The target is a TfoX/Sxy family protein from Micrococcales.

Target sequence: MELVDRVRAALPRAQERRMFGGTGFLVDGALACSVSPRGLLVRTGRELFAGLVRRPGVAPMVMGGRTSRGWVHVAPDALGDDASLREWVEVAVSAARAAG

Starting minibinder: DKAEEEEEEFLEDVEDFFKASGEARYTPVRVLKKKIEETDDDDKLLDYFEKLYMILDEAFKRKPDPKVADLLKRLTKIVQNQ

The predicted pose of the binder on its target:
């Protein structure tokens, strides 16, 4: 099962938007996570970022040469089991609601 | 550096495109450009790029234009850090 299908199953009420070469999932109008060939882009918020970014298979999001200290890329290898995916999706949803 | 210069050129080109095309979309683009320029290590940066992408995508769907297609590709490269 493709990663996007797994995320969709975990977020059946999220709005989906094709953007930046991937599929974004919006919660309450805010982007929570996005699926691309790179894996899962996850909103963490500033509070959780420092701890989560240090995990294996996790890297900070960099765009335009700037590190976004509220977003991480989670490699597909770190998302193999459904429990891991579910935990990351919960981080994304909580952070998106706090952003709103 | 090159990534910063590319982003600056992109933002100027987007603003110039909407300035020439009509005032209704120019104001939201200018506000987004200012927010992107002022944001340094902010978790809102991707939210601003998302909104800009939506404006460009809507403009392209309404009237296909090679300049808008180019701007969409350039924005995607910035977000993917390419």
């Amino acid at each position: 099962m493709e990663l996007v299908d797994r995320v969709r199953a975990a977020l059946p009420r999220a709005q989906e938007r094709r953007m930046f070469g991937g599929t974004g999932f919006l919660v309450d109008g805010a982007l929570a996570c996005s699926v691309s060939p790179r894996g899962l882009l996850v909103r963490t918020g500033r509070e959780l970022f420092a701890g989560l970014v240090r995990r294996p298979g996790v890297a900070p999001m960099v765009m335009g040469g700037r590190t976004s200290r509220g977003w991480v890329h989670v490699a597909p290898d770190a998302l193999g089991d459904d429990a891991s995916l579910r935990e990351w999706v919960e981080v994304a949803v909580s952070a998106a609601r706090a952003a709103g | 550096d090159k990534a910063e210069e590319e982003e600056e050129e992109f933002l100027e080109d987007v603003e110039d495109f909407f300035k020439a095309s009509g005032e209704a979309r120019y104001t939201p683009v200018r506000v987004l450009k200012k927010k992107i320029e002022e944001t340094d290590d902010d978790d809102k940066l991707l939210d601003y790029f998302e909104k800009l992408y939506m404006i460009l995508d809507e403009a392209f769907k309404r009237k296909p234009d090679p300049k808008v297609a180019d701007l969409l590709k350039r924005l995607t490269k910035i977000v993917q850090n390419q």

Every structure and effect described here was computed, by comparing predicted interfaces, rather than measured.

## Round 1: positions 46, 47 and 53

Changing leucine 46 to methionine, aspartate 47 to asparagine and tyrosine 53 to arginine left predicted binding about the same. The binder shifted on its third helix, which carries all three. Met46 lost the target's Phe20, Asn47 traded a salt bridge to target Arg43 for a hydrogen bond to Arg17, and Arg53 lost target Met19. The starting design remained the running best.

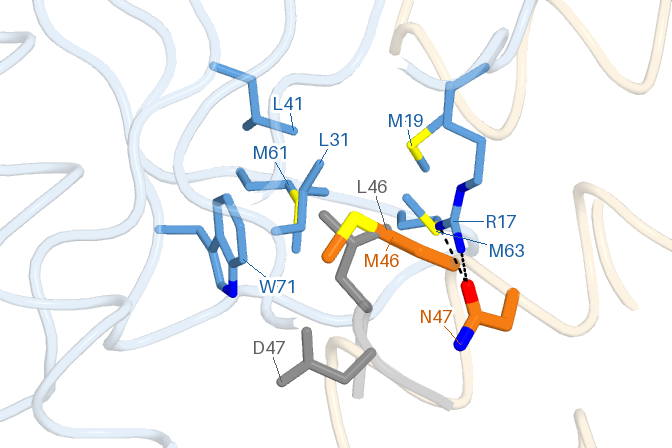
Leucine 46 to methionine and aspartate 47 to asparagine near target Arg17, Met61, Met63 and Trp71, with old side chains gray, new ones orange and target residues blue. In every panel, a dashed line is a polar contact in that particular model; a bond that most other predictions lack is treated as absent in the text.

## Round 2: position 50

Glutamate 50 to alanine rendered the binder more potent in the prediction. Glutamate had touched the target's Met19, while alanine met both Met19 and Phe20. A small, uncharged side chain probably suited this greasy patch better than a carboxylate. This became the running best.

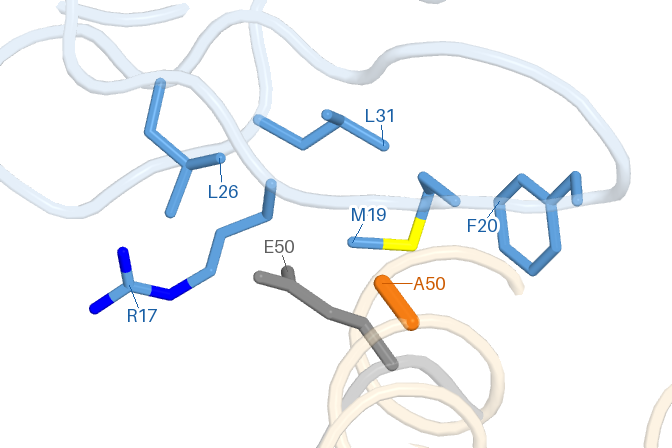
Glutamate 50 to alanine beside target Met19 and Phe20.

## Round 3: positions 78 and 79

With isoleucine 78 to glycine and valine 79 to lysine, predicted engagement was severely impaired. In the fourth helix, Gly78 gave up most of isoleucine's contact with target Met63, and Lys79 put a charge among target Phe20, Met61 and Met63. Either could be costly, and both were discarded.

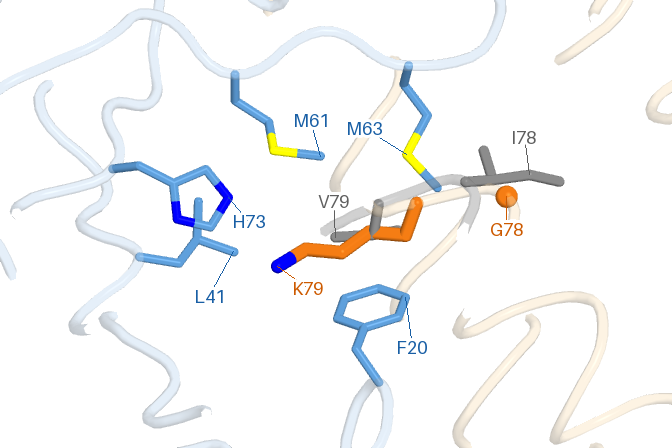
Valine 79 to lysine and isoleucine 78 to glycine near target Phe20, Met61 and Met63.

## Round 4: positions 36 and 79

The short version for isoleucine 36 to glutamine with valine 79 to tryptophan: likely worse binding. Position 36, in the second helix, lost its backbone hydrogen bond to target Arg66. Trp79 reached further, to target Leu31 and Leu41, but binder Leu46 lost Phe20, possibly through crowding. Neither change was kept.

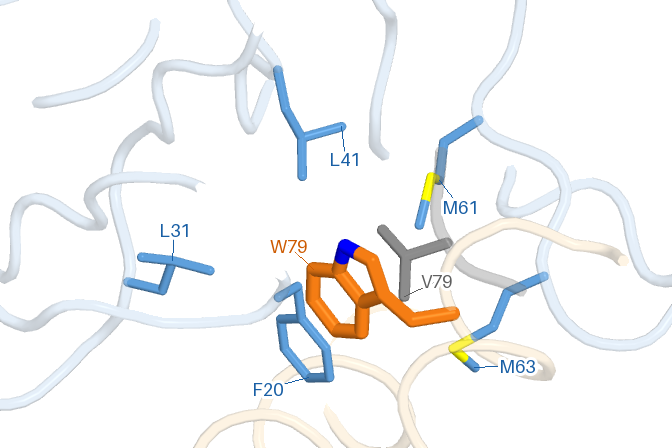
Valine 79 to tryptophan among target Phe20, Leu31, Leu41, Met61 and Met63.

## Round 5: positions 1 and 54

Aspartate 1 to leucine with methionine 54 to tryptophan was predicted to fall below the running best. Position 1 had hardly been involved. Trp54 added target Leu26 to methionine's partners, Arg17 and Met19, but binder Ala50 and Asp57 lost contacts, so its bulk may have disturbed its neighbours. The pair was dropped.

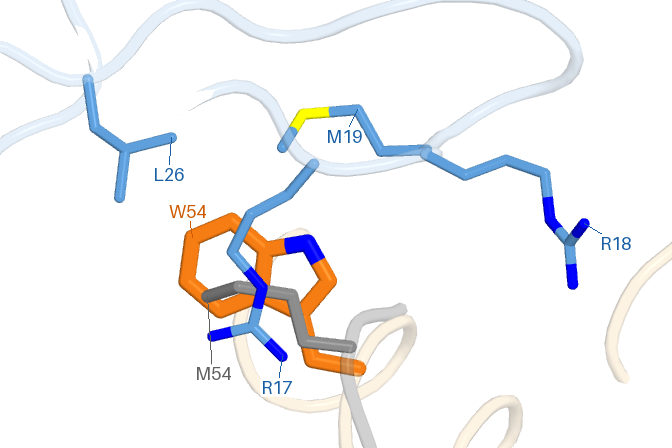
Methionine 54 to tryptophan near target Arg17, Met19 and Leu26.

## Round 6: positions 3 and 54

When alanine 3 was changed to serine and methionine 54 to proline, the binder was expected to bind about equally well. Ser3 added a hydrogen bond to the backbone of target Gly65, while Pro54 kept target Met19 but lost Arg17. Proline usually strains a helix, yet no net cost appeared. The running best stood.

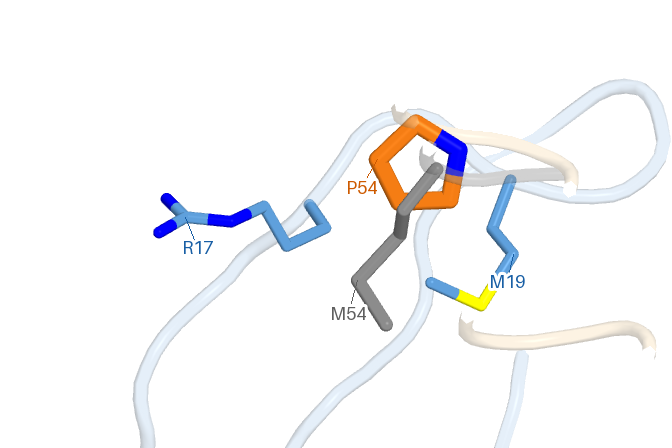
Methionine 54 to proline beside target Arg17 and Met19.

## Round 7: position 46

Introducing leucine 46 to phenylalanine left modelled binding about level. The ring kept leucine's hydrophobic partners on the target, Phe20, Leu41, Met61, Met63 and Trp71, and added Leu31. This pocket apparently accepted extra bulk without rewarding it, and leucine stayed.

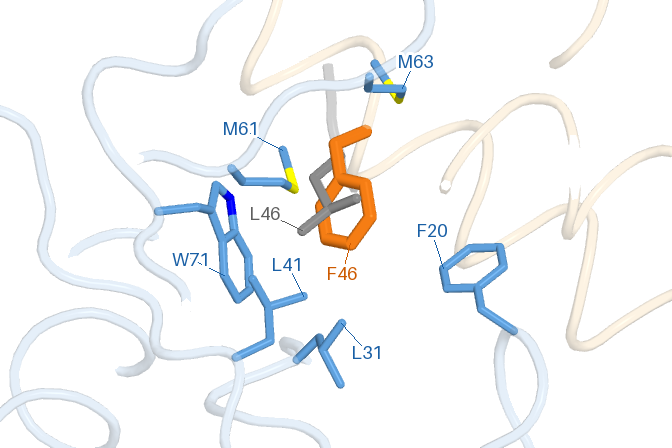
Leucine 46 to phenylalanine among target Phe20, Leu31, Leu41, Met61, Met63 and Trp71.

## Round 8: positions 7, 47 and 81

Glutamate 7 to leucine, aspartate 47 to alanine and asparagine 81 to glycine rendered the binder far less potent in the prediction. Leu7, in the first helix, still touched target Gly64 but lost glutamate's hydrogen bond there and its salt bridge to Arg66. Ala47 lost the bridge to target Arg43, and position 81 remained marginal. The lost charge pairs may have added up, and the set was rejected.

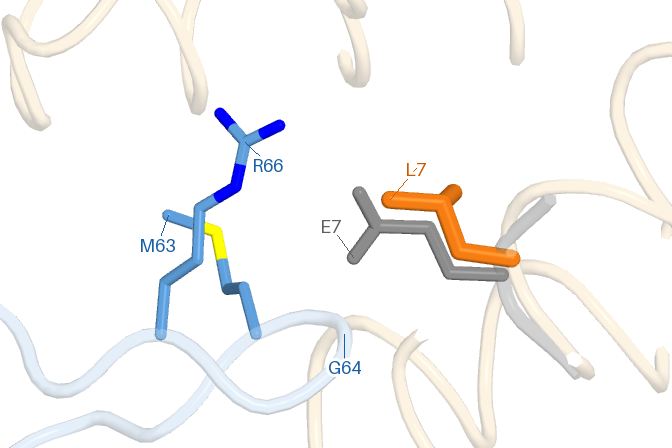
Glutamate 7 to leucine near target Gly64 and Arg66.

## Round 9: positions 50, 79 and 80

Once the binder took on alanine 50 to serine, valine 79 to methionine and glutamine 80 to threonine, its engagement was likely impaired. Ser50 lost target Phe20, Met79 exchanged target Met61 for Met63, and the shorter Thr80 lost glutamine's hydrogen bonds to target Phe20, Ser36 and Arg38. The cost could not be assigned to one change, and none was kept.

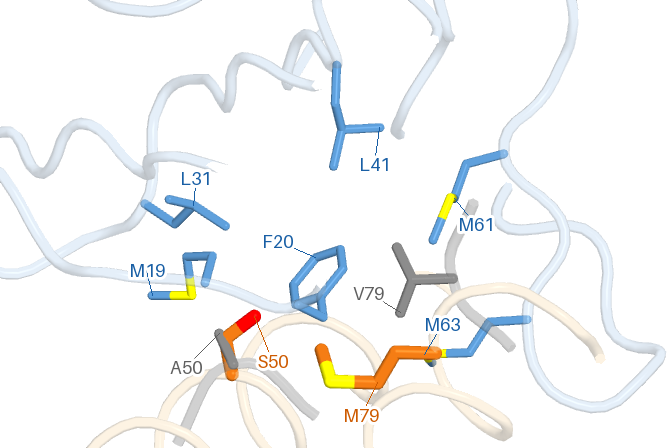
Valine 79 to methionine and alanine 50 to serine near target Met19, Phe20, Met61 and Met63.

## Round 10: positions 43 and 45

The short version for aspartate 43 to glutamate with leucine 45 to arginine: likely better binding. Early in the third helix, Glu43 kept the salt bridge to the target's Arg43 and the backbone hydrogen bond to Trp71, and its longer chain also lay against that arginine. Arg45 lost target Met63 and sat close to the like-charged Arg66, which offered no obvious benefit. Both entered the running best.

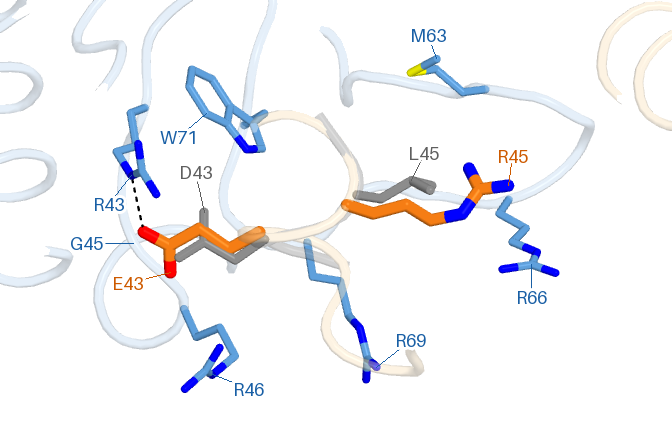
Aspartate 43 to glutamate and leucine 45 to arginine near target Arg43, Met63, Arg66 and Trp71.

## Round 11: positions 43 and 57

Glutamate 43 back to aspartate, with aspartate 57 to asparagine, was predicted to trail the running best. Asp43 kept the salt bridge to target Arg43 but no longer nestled against it, and neutral Asn57 lost the bridge to target Arg18. This fitted a preference for glutamate without isolating it. Glu43 and Asp57 stayed.

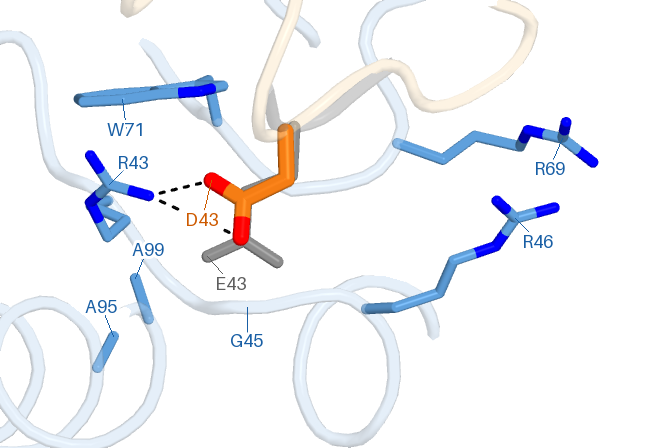
Glutamate 43 to aspartate near target Arg43, Arg69 and Trp71.

## Round 12: positions 43 and 80

With glutamate 43 changed to phenylalanine and glutamine 80 to serine, the binder was expected to bind far worse. Phe43 touched more of the target, including Gly45, Arg46 and Gly70, but could not form the salt bridge to Arg43. Ser80 lost all of glutamine's hydrogen bonds. Broader contact seemed a poor substitute for these polar links, and both changes were discarded.

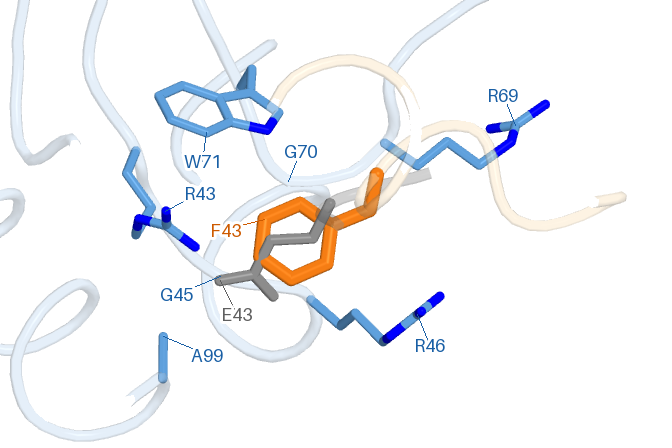
Glutamate 43 to phenylalanine among target Arg43, Gly45, Arg46, Gly70 and Trp71.

## Round 13: position 50

Introducing alanine 50 to glycine left predicted binding about the same. Glycine only grazed target Met19 and Phe20, which alanine had rested against. Round 2's gain therefore probably came more from removing glutamate than from alanine's own contacts. Alanine was retained.

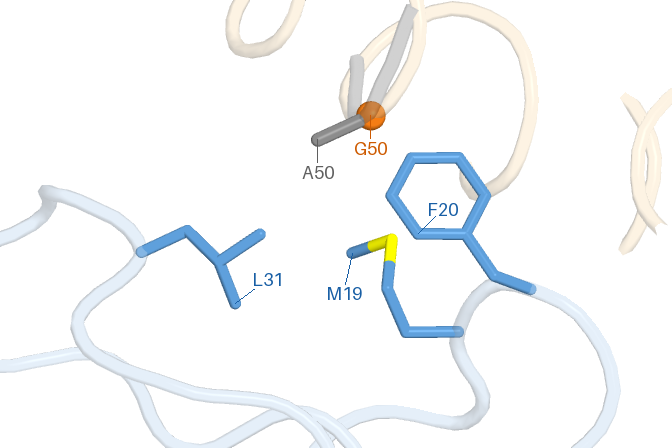
Alanine 50 to glycine beside target Met19 and Phe20.

## Round 14: positions 4, 7 and 80

Glutamate 4 to leucine, glutamate 7 to leucine and glutamine 80 to tyrosine rendered the binder more potent in the prediction. Position 4 stayed peripheral, and Leu7 touched target Gly64 without glutamate's hydrogen bond. Tyr80 replaced glutamine's hydrogen bonds with packing against target Phe20, Arg38 and Met61, a plausible but unisolated source of the gain. Unlike in round 8, Glu7 had no salt bridge left to lose. All three joined the running best.

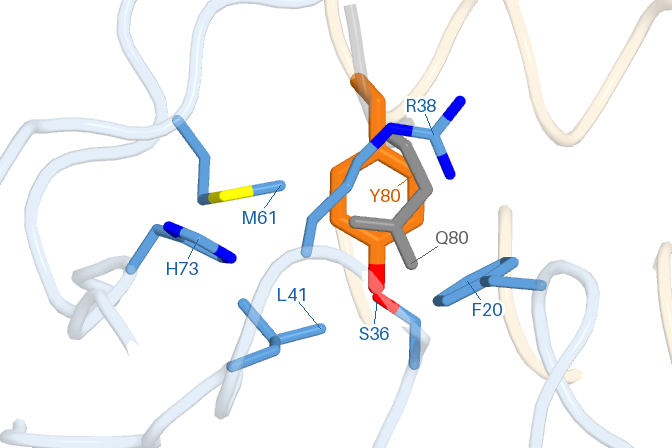
Glutamine 80 to tyrosine near target Phe20, Ser36, Arg38 and Met61.

## Round 15: positions 39 and 53

When the binder took on threonine 39 to tryptophan and tyrosine 53 to phenylalanine, its engagement was likely impaired. Trp39, in a loop, kept the backbone hydrogen bond to target Arg66 and leaned on that residue, while binder Arg45 lost its contact there. Phe53 still met target Arg18, Met19 and Phe20 but lacked the hydroxyl that had bonded to Gly21's backbone. Either could have mattered, and neither was kept.

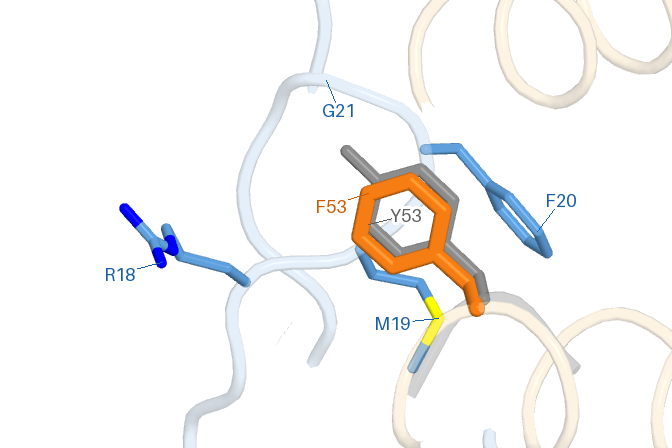
Tyrosine 53 to phenylalanine beside target Arg18, Met19, Phe20 and Gly21.

## Round 16: positions 43 and 81

The short version for glutamate 43 to serine with asparagine 81 to aspartate: likely worse binding. Ser43 lost the salt bridge to target Arg43 and the backbone hydrogen bonds to Arg69 and Trp71. Asp81 traded contact with target Val62 for a bridge to Arg38, which apparently did not compensate. Both were dropped.

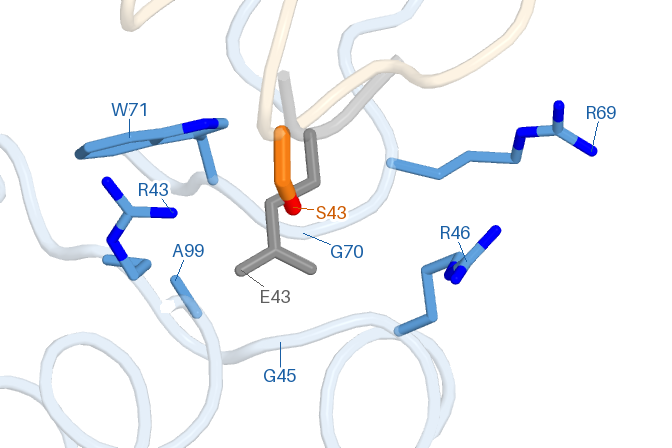
Glutamate 43 to serine near target Arg43, Arg69 and Trp71.

## What the target wants

The best design came from round 14 and was predicted to bind far better than the start, with a confidently modelled interface. It carried Leu4, Leu7, Glu43, Arg45, Ala50 and Tyr80.

Final sequence: DKALEELEEFLEDVEDFFKASGEARYTPVRVLKKKIEETDDDEKRLDYFAKLYMILDEAFKRKPDPKVADLLKRLTKIVYNQ

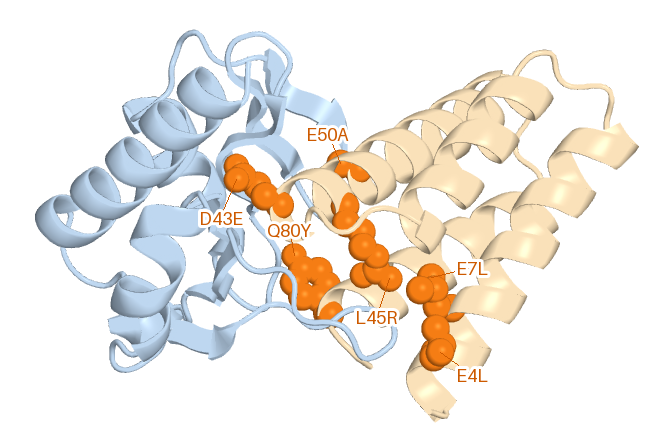
The final complex, with the target pale blue, the binder pale orange and side chains that differ from the start as orange spheres.

The predictions favored a hydrophobic centre on the binder's third and fourth helices, covering the target's Met19, Phe20, Met61 and Met63. Binder position 46 took leucine or phenylalanine, alongside Phe49, and position 50 did best with alanine or glycine. The best design also had valine at 79, tyrosine at 80 and Tyr53 bonding to target Gly21.

Around that centre, the predictions favored acids facing the target's arginines: binder Glu43 and Asp47 for Arg43, Asp42 for Arg66 and Arg69, and Asp57 for Arg18.

They disfavored glutamate at binder position 50. With less certainty, since these changes came in groups, they also argued against losing the acid at 43, shortening 80, placing tryptophan at 54, and putting charge or extra bulk at 79.